# Antibody Fv substitutions against an ArsR family transcriptional regulator

The target is an ArsR family transcriptional regulator: MLKRPVGGQRLEILEWLRDPAAHFPPQRHGDPVEDGVTAAAVAAKLGVPLAVATTHLGLLAGIGAVRTKKIRWRTFYRPDEVRIAEVARMFEKGW

Starting Fv, with each chain numbered sequentially: VH: EVTLKESGPALVKPTQTLTLTCTFSGFSLSTSGGAVGWIRQPPGKALEWLANIFGSDDKDYNPSLKNRLTISKDTSKNQVVLTMTNMDPVDTATYYCARQDDGLFGVWGQGTMVTVSS VL: DIQMTQSPSSLSASVGDRVTITCLASEDIYDDLAWYQQKPGKAPKLLIYAADTLESGVPSRFSGSGSGTDYTLTISSLQPEDFATYYCQQQYGDHLTFGGGTKVEIK

Modelled complex:
Amino acid sequence: MLKRPVGGQRLEILEWLRDPAAHFPPQRHGDPVEDGVTAAAVAAKLGVPLAVATTHLGLLAGIGAVRTKKIRWRTFYRPDEVRIAEVARMFEKGW
Amino acid sequence: EVTLKESGPALVKPTQTLTLTCTFSGFSLSTSGGAVGWIRQPPGKALEWLANIFGSDDKDYNPSLKNRLTISKDTSKNQVVLTMTNMDPVDTATYYCARQDDGLFGVWGQGTMVTVSS
Amino acid sequence: DIQMTQSPSSLSASVGDRVTITCLASEDIYDDLAWYQQKPGKAPKLLIYAADTLESGVPSRFSGSGSGTDYTLTISSLQPEDFATYYCQQQYGDHLTFGGGTKVEIK
Repeated sequence: MLKRPVGGQRLEILEWLRDPAAHFPPQRHGDPVEDGVTAAAVAAKLGVPLAVATTHLGLLAGIGAVRTKKIRWRTFYRPDEVRIAEVARMFEKGW
Repeated sequence: EVTLKESGPALVKPTQTLTLTCTFSGFSLSTSGGAVGWIRQPPGKALEWLANIFGSDDKDYNPSLKNRLTISKDTSKNQVVLTMTNMDPVDTATYYCARQDDGLFGVWGQGTMVTVSS
Repeated sequence: DIQMTQSPSSLSASVGDRVTITCLASEDIYDDLAWYQQKPGKAPKLLIYAADTLESGVPSRFSGSGSGTDYTLTISSLQPEDFATYYCQQQYGDHLTFGGGTKVEIK
């Protein structure tokens, strides 16, 4: 089994957010396409603690690759398609 | 790694105002989608949610305590402050701050015991 | 507000026993239910969220189930380190509320 770099997990998250219906179960709160995906959904899919998933999503939001929307208790994360292309080149640049 | 730590007085007299500070690291409220919340627990009793503050400065309070609670943040210091007025012996409890994501408290501080006594 | 009624308030069990703890919401909470473990002198620890999703690092002997108003935490084979108080918490309503807690004692 090969260890995946931390940057690899963030690239996977970006892939999933671009096609949330293919990668996440239906959400009870917010529409995955229109609003985005929650940190809890990402944590469950990665098999990591909730705080770890939120850290990844916060970093992606900080560089502009994802946008956030707050509805009640939840923050939803959706892709910024232009910035994803730029961020993907950045992650792959030394690859 | 996300960590939080509560600080404030261990002893408060009845009618005084309690001020608690939560200092956290490993995230920033200015860029995060989450919140910091406060929860208390009287000795041997259940947990009680008090308040949340989001990076957007949205705030939510426990309605039974709303008139007594104020929550604020200083994002440059990674601090959240809770103020609770008119303390009474029934408010004796351990007070926790915690990182809140999606209405869930995934990372907690160690808690600080506050005793309200003459 | 949504009231959470937890039962039993306490129980004693032997190592290896199957333990169940129930949490009843005063109205439908649509699986917006979490479980926390709290050991004496420590902060609570998130175990389960969305009724049945285990937080990473939680042993597989813990499981959650239920829907609507009725939710259950199960420990399939109780271990000595499972001595703790367990709390449910709902996140559906306008205000977050916890159950009264269930203290699990090892015989």

All structures and binding outcomes here are computed predictions, with no measurements behind them.

## Heavy Gln100 to Phe

Upon changing heavy glutamine 100 to phenylalanine, the complex is predicted to form about as readily as before. In CDR-H3, the glutamine only grazes target Trp73, whereas the phenylalanine rests against it. The added aromatic contact brings no evident benefit, so the starting sequence remains the working design.

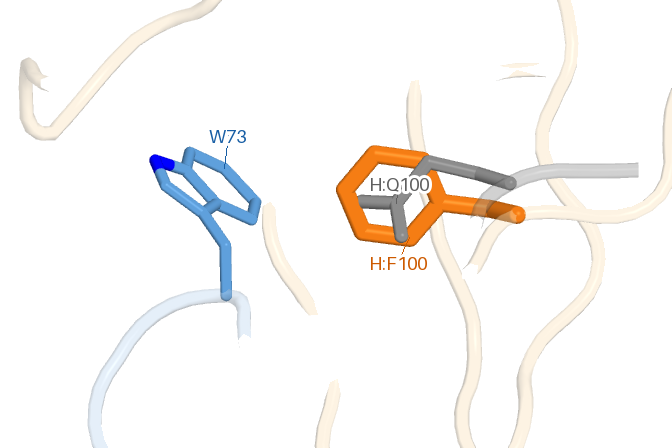
Heavy glutamine 100 to phenylalanine beside target Trp73, with the old side chain gray, the new one orange and the target blue. In every panel, a dashed line is a polar contact in that particular model; some don't hold up in repeat predictions, and the text doesn't count them.

## Heavy Asp60 to Asn and Asp102 to Glu, light Gln91 to Asn

Change heavy aspartate 60 to asparagine, heavy aspartate 102 to glutamate and light glutamine 91 to asparagine, and the Fv ends up a stronger predicted binder. In CDR-H3, Glu102 keeps its hold on target Arg74 and Ala40 but trades Thr38 for Ala39, where it adds a backbone hydrogen bond. Heavy Asn60 still lies against target Trp73, now joined by heavy Asn52, while light Asn91 stays peripheral.

Glutamate's longer reach may help, although its effect is not isolated. All three substitutions enter the working design.

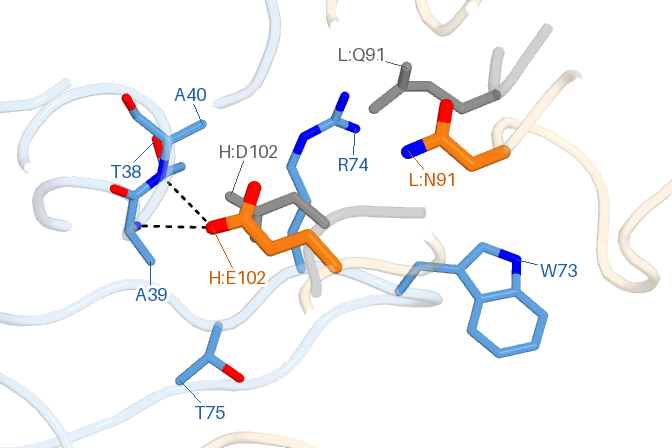
Heavy aspartate 102 to glutamate and light glutamine 91 to asparagine, near target Ala39, Ala40, Trp73 and Arg74.

## Heavy Gly106 to Leu, light Asp31 to Gly

Within the Fv, changing heavy glycine 106 to leucine and light aspartate 31 to glycine increases predicted affinity. Where glycine had no lasting contact, Leu106 in CDR-H3 meets target Leu50 and Ala51, plausibly covering a nonpolar patch of helix. Light position 31 gives up its salt bridge to target Arg28, but light Asp52 forms one instead.

Heavy Arg99 gains a hydrogen bond to target Thr54, and heavy Glu102 switches from the target backbone at Ala39 to that at Thr75. Both substitutions are carried forward.

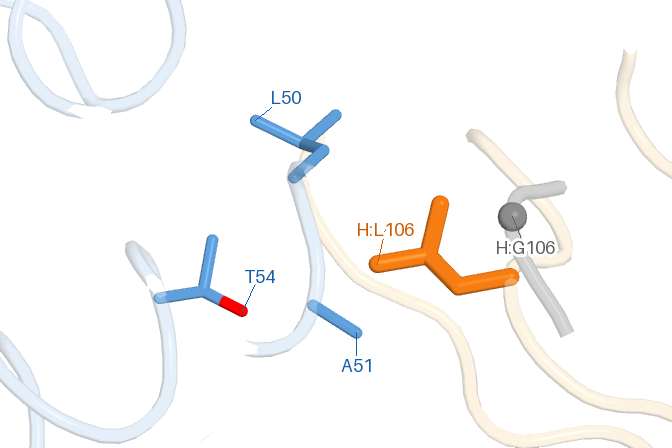
Heavy glycine 106 to leucine, with target Leu50, Ala51 and Thr54.

## Heavy Ser32 to Ala, light Glu55 to Gln

After changing heavy serine 32 to alanine and light glutamate 55 to glutamine, predicted affinity is lower. Heavy position 32 stays at the margin of the interface, and Gln55 in CDR-L2 preserves both the contact with target Pro49 and the hydrogen bond to the Leu50 backbone. A neutral amide may accept that bond less strongly than a carboxylate, but the contacts themselves do not explain the decline. Neither substitution is kept.

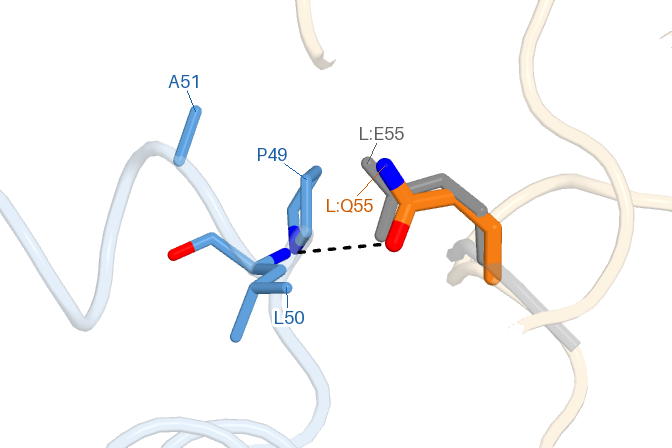
Light glutamate 55 to glutamine, with target Pro49, Leu50 and Ala51.

## Heavy Glu102 to Asp, light Tyr92 to Phe and Gly93 to Ser

Changing heavy glutamate 102 to aspartate, light tyrosine 92 to phenylalanine and light glycine 93 to serine strongly disfavors predicted binding. Heavy Asp102 retains the contacts with target Arg74 and Thr75. The CDR-L3 backbone hydrogen bonds also survive, though light Phe92 no longer leans on target Arg72.

Elsewhere, despite some new contacts, polar links to target Thr54, His29 and Arg28 disappear. This suggests a wider shift in fit that cannot be assigned to any one substitution, and the variant is dropped.

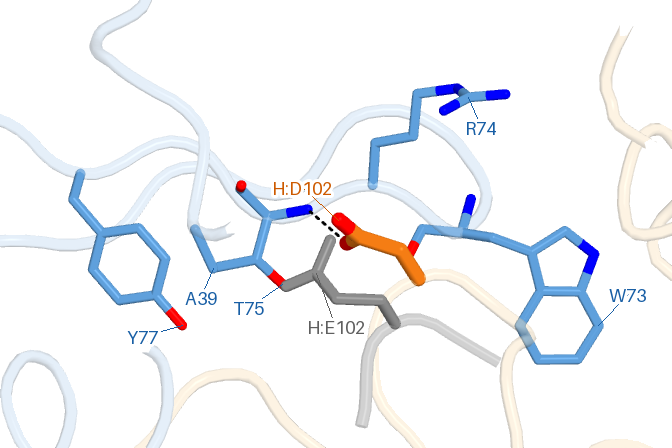
Heavy glutamate 102 to aspartate, near target Ala39, Arg74 and Thr75.

## Heavy Leu106 to Met, light Glu55 to Gly and Ser56 to Phe

The modeled complex suggests that changing heavy leucine 106 to methionine, light glutamate 55 to glycine and light serine 56 to phenylalanine loosens binding. Heavy Met106 reaches target Leu50 but misses Ala51. Light Gly55 loses target Pro49 and the bond to the Leu50 backbone, while light Phe56 meets the same residues serine did.

CDR-H3 also loses hydrogen bonds to target Thr54 and Thr75, apparently not offset by new links to Ala39 and Arg74. The working design stands.

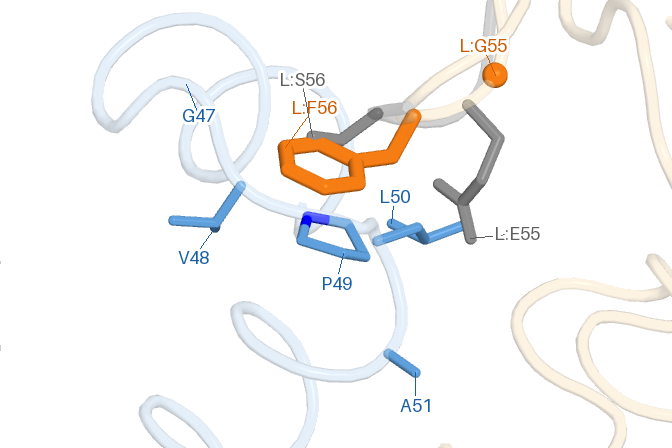
Light serine 56 to phenylalanine and glutamate 55 to glycine, near target Val48, Pro49 and Leu50.

## Heavy Gly34 to Ile

Upon changing heavy glycine 34 to isoleucine, the complex is predicted to form more readily. The glycine in CDR-H1 has no stable contact, and isoleucine only brushes target Thr55. However, heavy Thr31 now meets target Gly58, and heavy Asp58 forms a salt bridge with target Lys70. The benefit may be indirect, with a branched residue steadying a loop that glycine left flexible. Ile34 joins the working design.

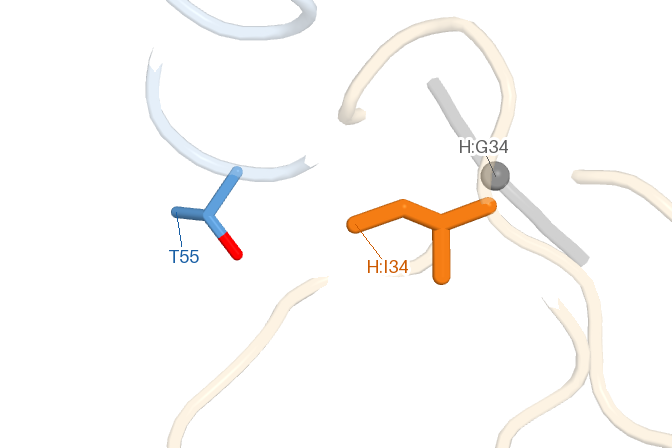
Heavy glycine 34 to isoleucine, with target Thr55.

## Heavy Thr31 to Leu, Ser32 to Ala and Phe54 to Trp

Change heavy threonine 31 to leucine, serine 32 to alanine and phenylalanine 54 to tryptophan, and the Fv is expected to bind much like the working design. Heavy Leu31 covers target Gly58 and Leu59 as threonine did, while heavy Ala32 eases away from Gly58. In CDR-H2, Trp54 spans target Lys70 as well as Trp73, but heavy Arg99 loses its bond to target Thr54. Gains and losses may cancel, and nothing is adopted.

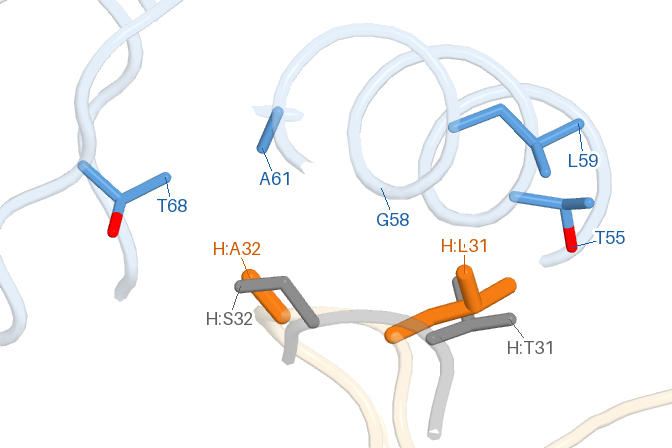
Heavy threonine 31 to leucine and serine 32 to alanine, near target Gly58, Leu59 and Ala61.

## Heavy Asp101 to Glu

Within CDR-H3, changing heavy aspartate 101 to glutamate sharply decreases predicted affinity. Glutamate still touches and hydrogen-bonds to target Thr54, but its neighbors suffer: heavy Arg99 loses its bond to that threonine, and heavy Glu102 its bond to the target Thr75 backbone. Since the charge is unchanged, the extra methylene probably disturbs a closely spaced polar network. Aspartate stays.

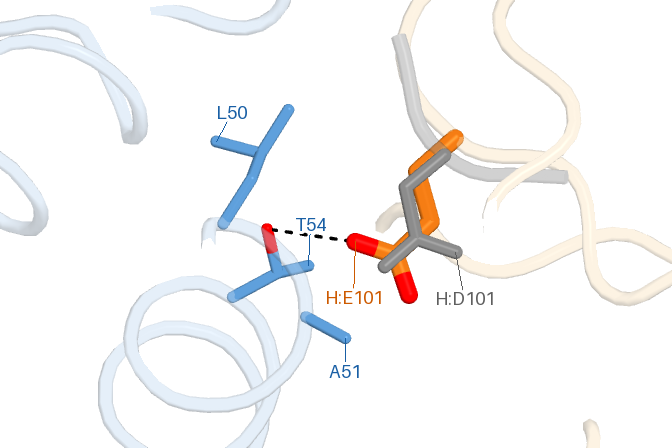
Heavy aspartate 101 to glutamate, with target Leu50, Ala51 and Thr54.

## Heavy Phe54 to Trp, light Gly31 to Asp

After changing heavy phenylalanine 54 to tryptophan and light glycine 31 to aspartate, computed affinity is about the same. Either ring sits against target Trp73. Light Asp31 restores its original salt bridge to target Arg28, perhaps redundantly, since light Asp52 already pairs with that arginine. The working design is unchanged.

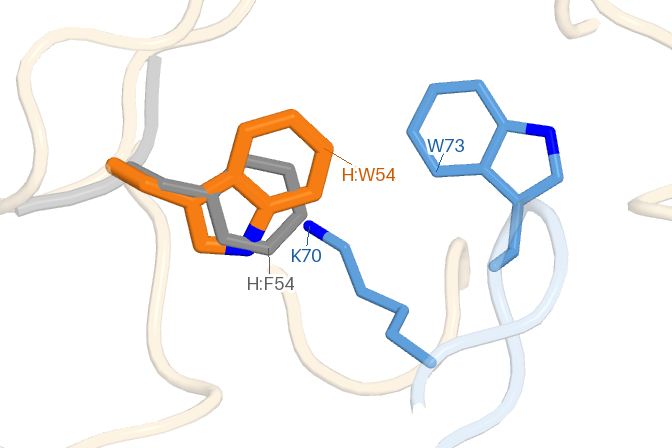
Heavy phenylalanine 54 to tryptophan, with target Lys70 and Trp73.

## Heavy Thr31 to Gln and Ser32 to Asn, light Asp52 to Glu

Changing heavy threonine 31 to glutamine, heavy serine 32 to asparagine and light aspartate 52 to glutamate disfavors binding in the model. Both CDR-H1 residues leave target Gly58, with glutamine keeping Leu59 and asparagine moving to Ala61. Light Glu52 fails to maintain the salt bridge to target Arg28. The longer polar side chains may fit poorly at either site, and none is retained.

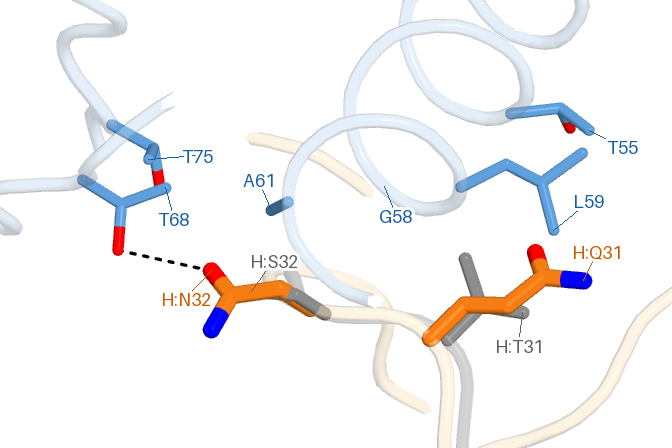
Heavy serine 32 to asparagine and threonine 31 to glutamine, near target Gly58, Leu59 and Ala61.

## Heavy Asp58 to Tyr and Glu102 to Trp

Modeling suggests that changing heavy aspartate 58 to tyrosine and glutamate 102 to tryptophan greatly loosens binding. In the working design, the aspartate pairs with target Lys70 and the glutamate engages target Arg74 and Thr75. The variant cannot be placed reliably, so its contacts are unknown. Bulky aromatics plausibly suit this basic surface less well than acids do, and both acids remain.

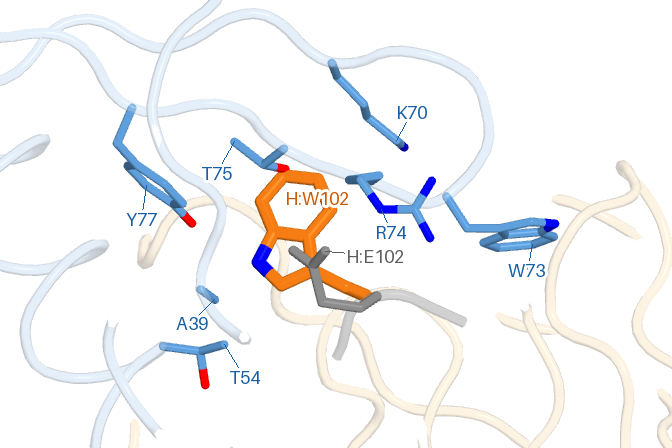
Heavy glutamate 102 to tryptophan, overlaid on the working design's pose near target Lys70, Arg74 and Thr75.

## Heavy Gly103 to Phe, light Ala50 to Gln

Upon changing heavy glycine 103 to phenylalanine and light alanine 50 to glutamine, the complex is predicted to form far less readily. The new CDR-H3 ring presses on target Trp73, which glycine hardly reached, but heavy Asn52 and light Leu96 lose that tryptophan. Hydrogen bonds also vanish between the backbone of light position 50 and target Arg28, and between heavy Glu102 and target Thr75. Crowding at either position could be responsible, and the pair is discarded.

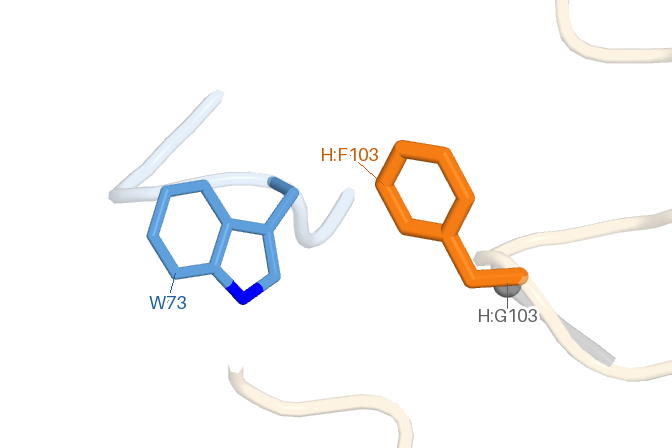
Heavy glycine 103 to phenylalanine, with target Trp73.

## Light Tyr30 to Trp, Ala51 to Gln and Glu55 to Leu

Change light tyrosine 30 to tryptophan, alanine 51 to glutamine and glutamate 55 to leucine, and the Fv ends up a weaker predicted binder. Light Trp30 holds target His29 as tyrosine did, and light position 51 stays marginal. Light Leu55 loses target Pro49, and its side chain cannot hydrogen-bond to the Leu50 backbone. CDR-H3 contacts with target Leu50, Ala51 and Thr54 also thin out, so a poorer grip on this helix is the likely cause. The variant is set aside.

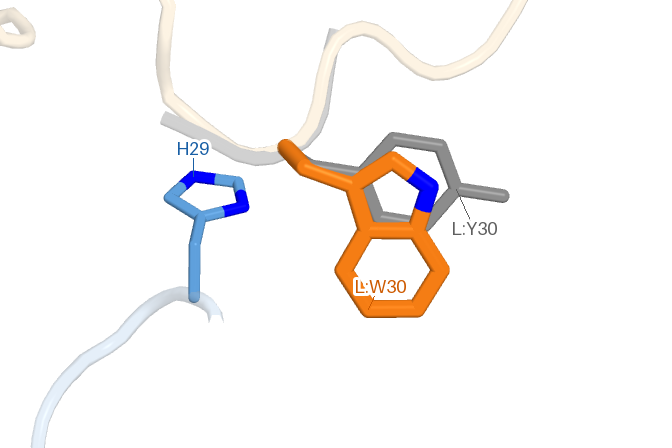
Light tyrosine 30 to tryptophan, with target His29.

## Heavy Phe54 to Trp

The modeled complex suggests that heavy phenylalanine 54 to tryptophan, made alone, leaves binding essentially unchanged. The larger ring keeps target Trp73 and adds Lys70, while heavy Arg99 loses its bond to target Thr54 and light Tyr49 leaves target Ala40. The position appears to tolerate either aromatic, and phenylalanine stays.

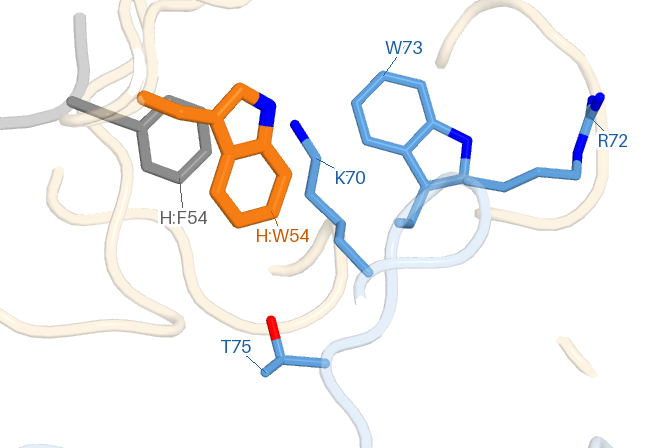
Heavy phenylalanine 54 to tryptophan, with target Lys70, Arg72, Trp73 and Thr75.

## The final design and what the target wants

The best design is the variant that introduces heavy Ile34. It also carries heavy Asn60, Glu102 and Leu106, and light Gly31 and Asn91. It is predicted to bind far better than the starting Fv, although confidence in its interface is only moderate.

Final sequence: VH: EVTLKESGPALVKPTQTLTLTCTFSGFSLSTSGIAVGWIRQPPGKALEWLANIFGSDDKNYNPSLKNRLTISKDTSKNQVVLTMTNMDPVDTATYYCARQDEGLFLVWGQGTMVTVSS VL: DIQMTQSPSSLSASVGDRVTITCLASEDIYGDLAWYQQKPGKAPKLLIYAADTLESGVPSRFSGSGSGTDYTLTISSLQPEDFATYYCQQNYGDHLTFGGGTKVEIK

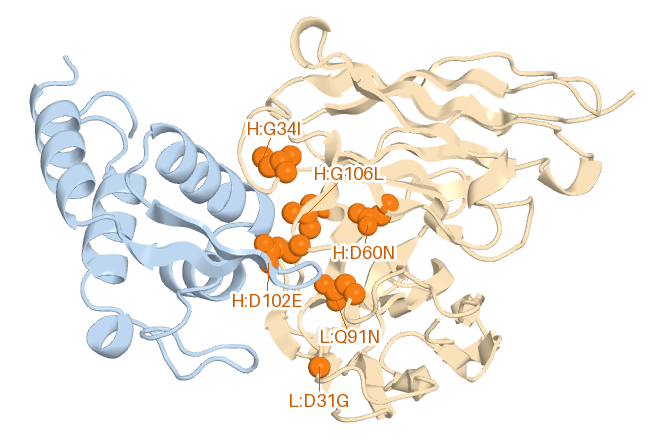
The final complex, with the target pale blue, the Fv pale orange and side chains that differ from the start as orange spheres.

Along the target helix from Leu50 to Thr55, the predictions favor leucine at heavy 106 beside the hydrogen-bonding heavy Arg99 and Asp101, with light Glu55 engaging the target backbone. Heavy Ile34 seems to support the interface indirectly.

The target's basic residues are met by acids: Arg28 by light Asp52, Lys70 by heavy Asp58, Arg72 by light Asp94, and Arg74 by light Asp32 and heavy Glu102, which also bonds to the target Thr75 backbone. Target Trp73 sits among heavy Asn52, Phe54 and Asn60 and light Leu96, and more aromatic bulk around it brings no predicted gain.

The predictions argue most clearly against lengthening heavy Asp101. With less certainty, because these substitutions come in groups, they also disfavor replacing light Glu55 or heavy Glu102, lengthening light Asp52, and enlarging heavy Gly103 or light Ala50. An acid's reach appears to matter here as well as its charge.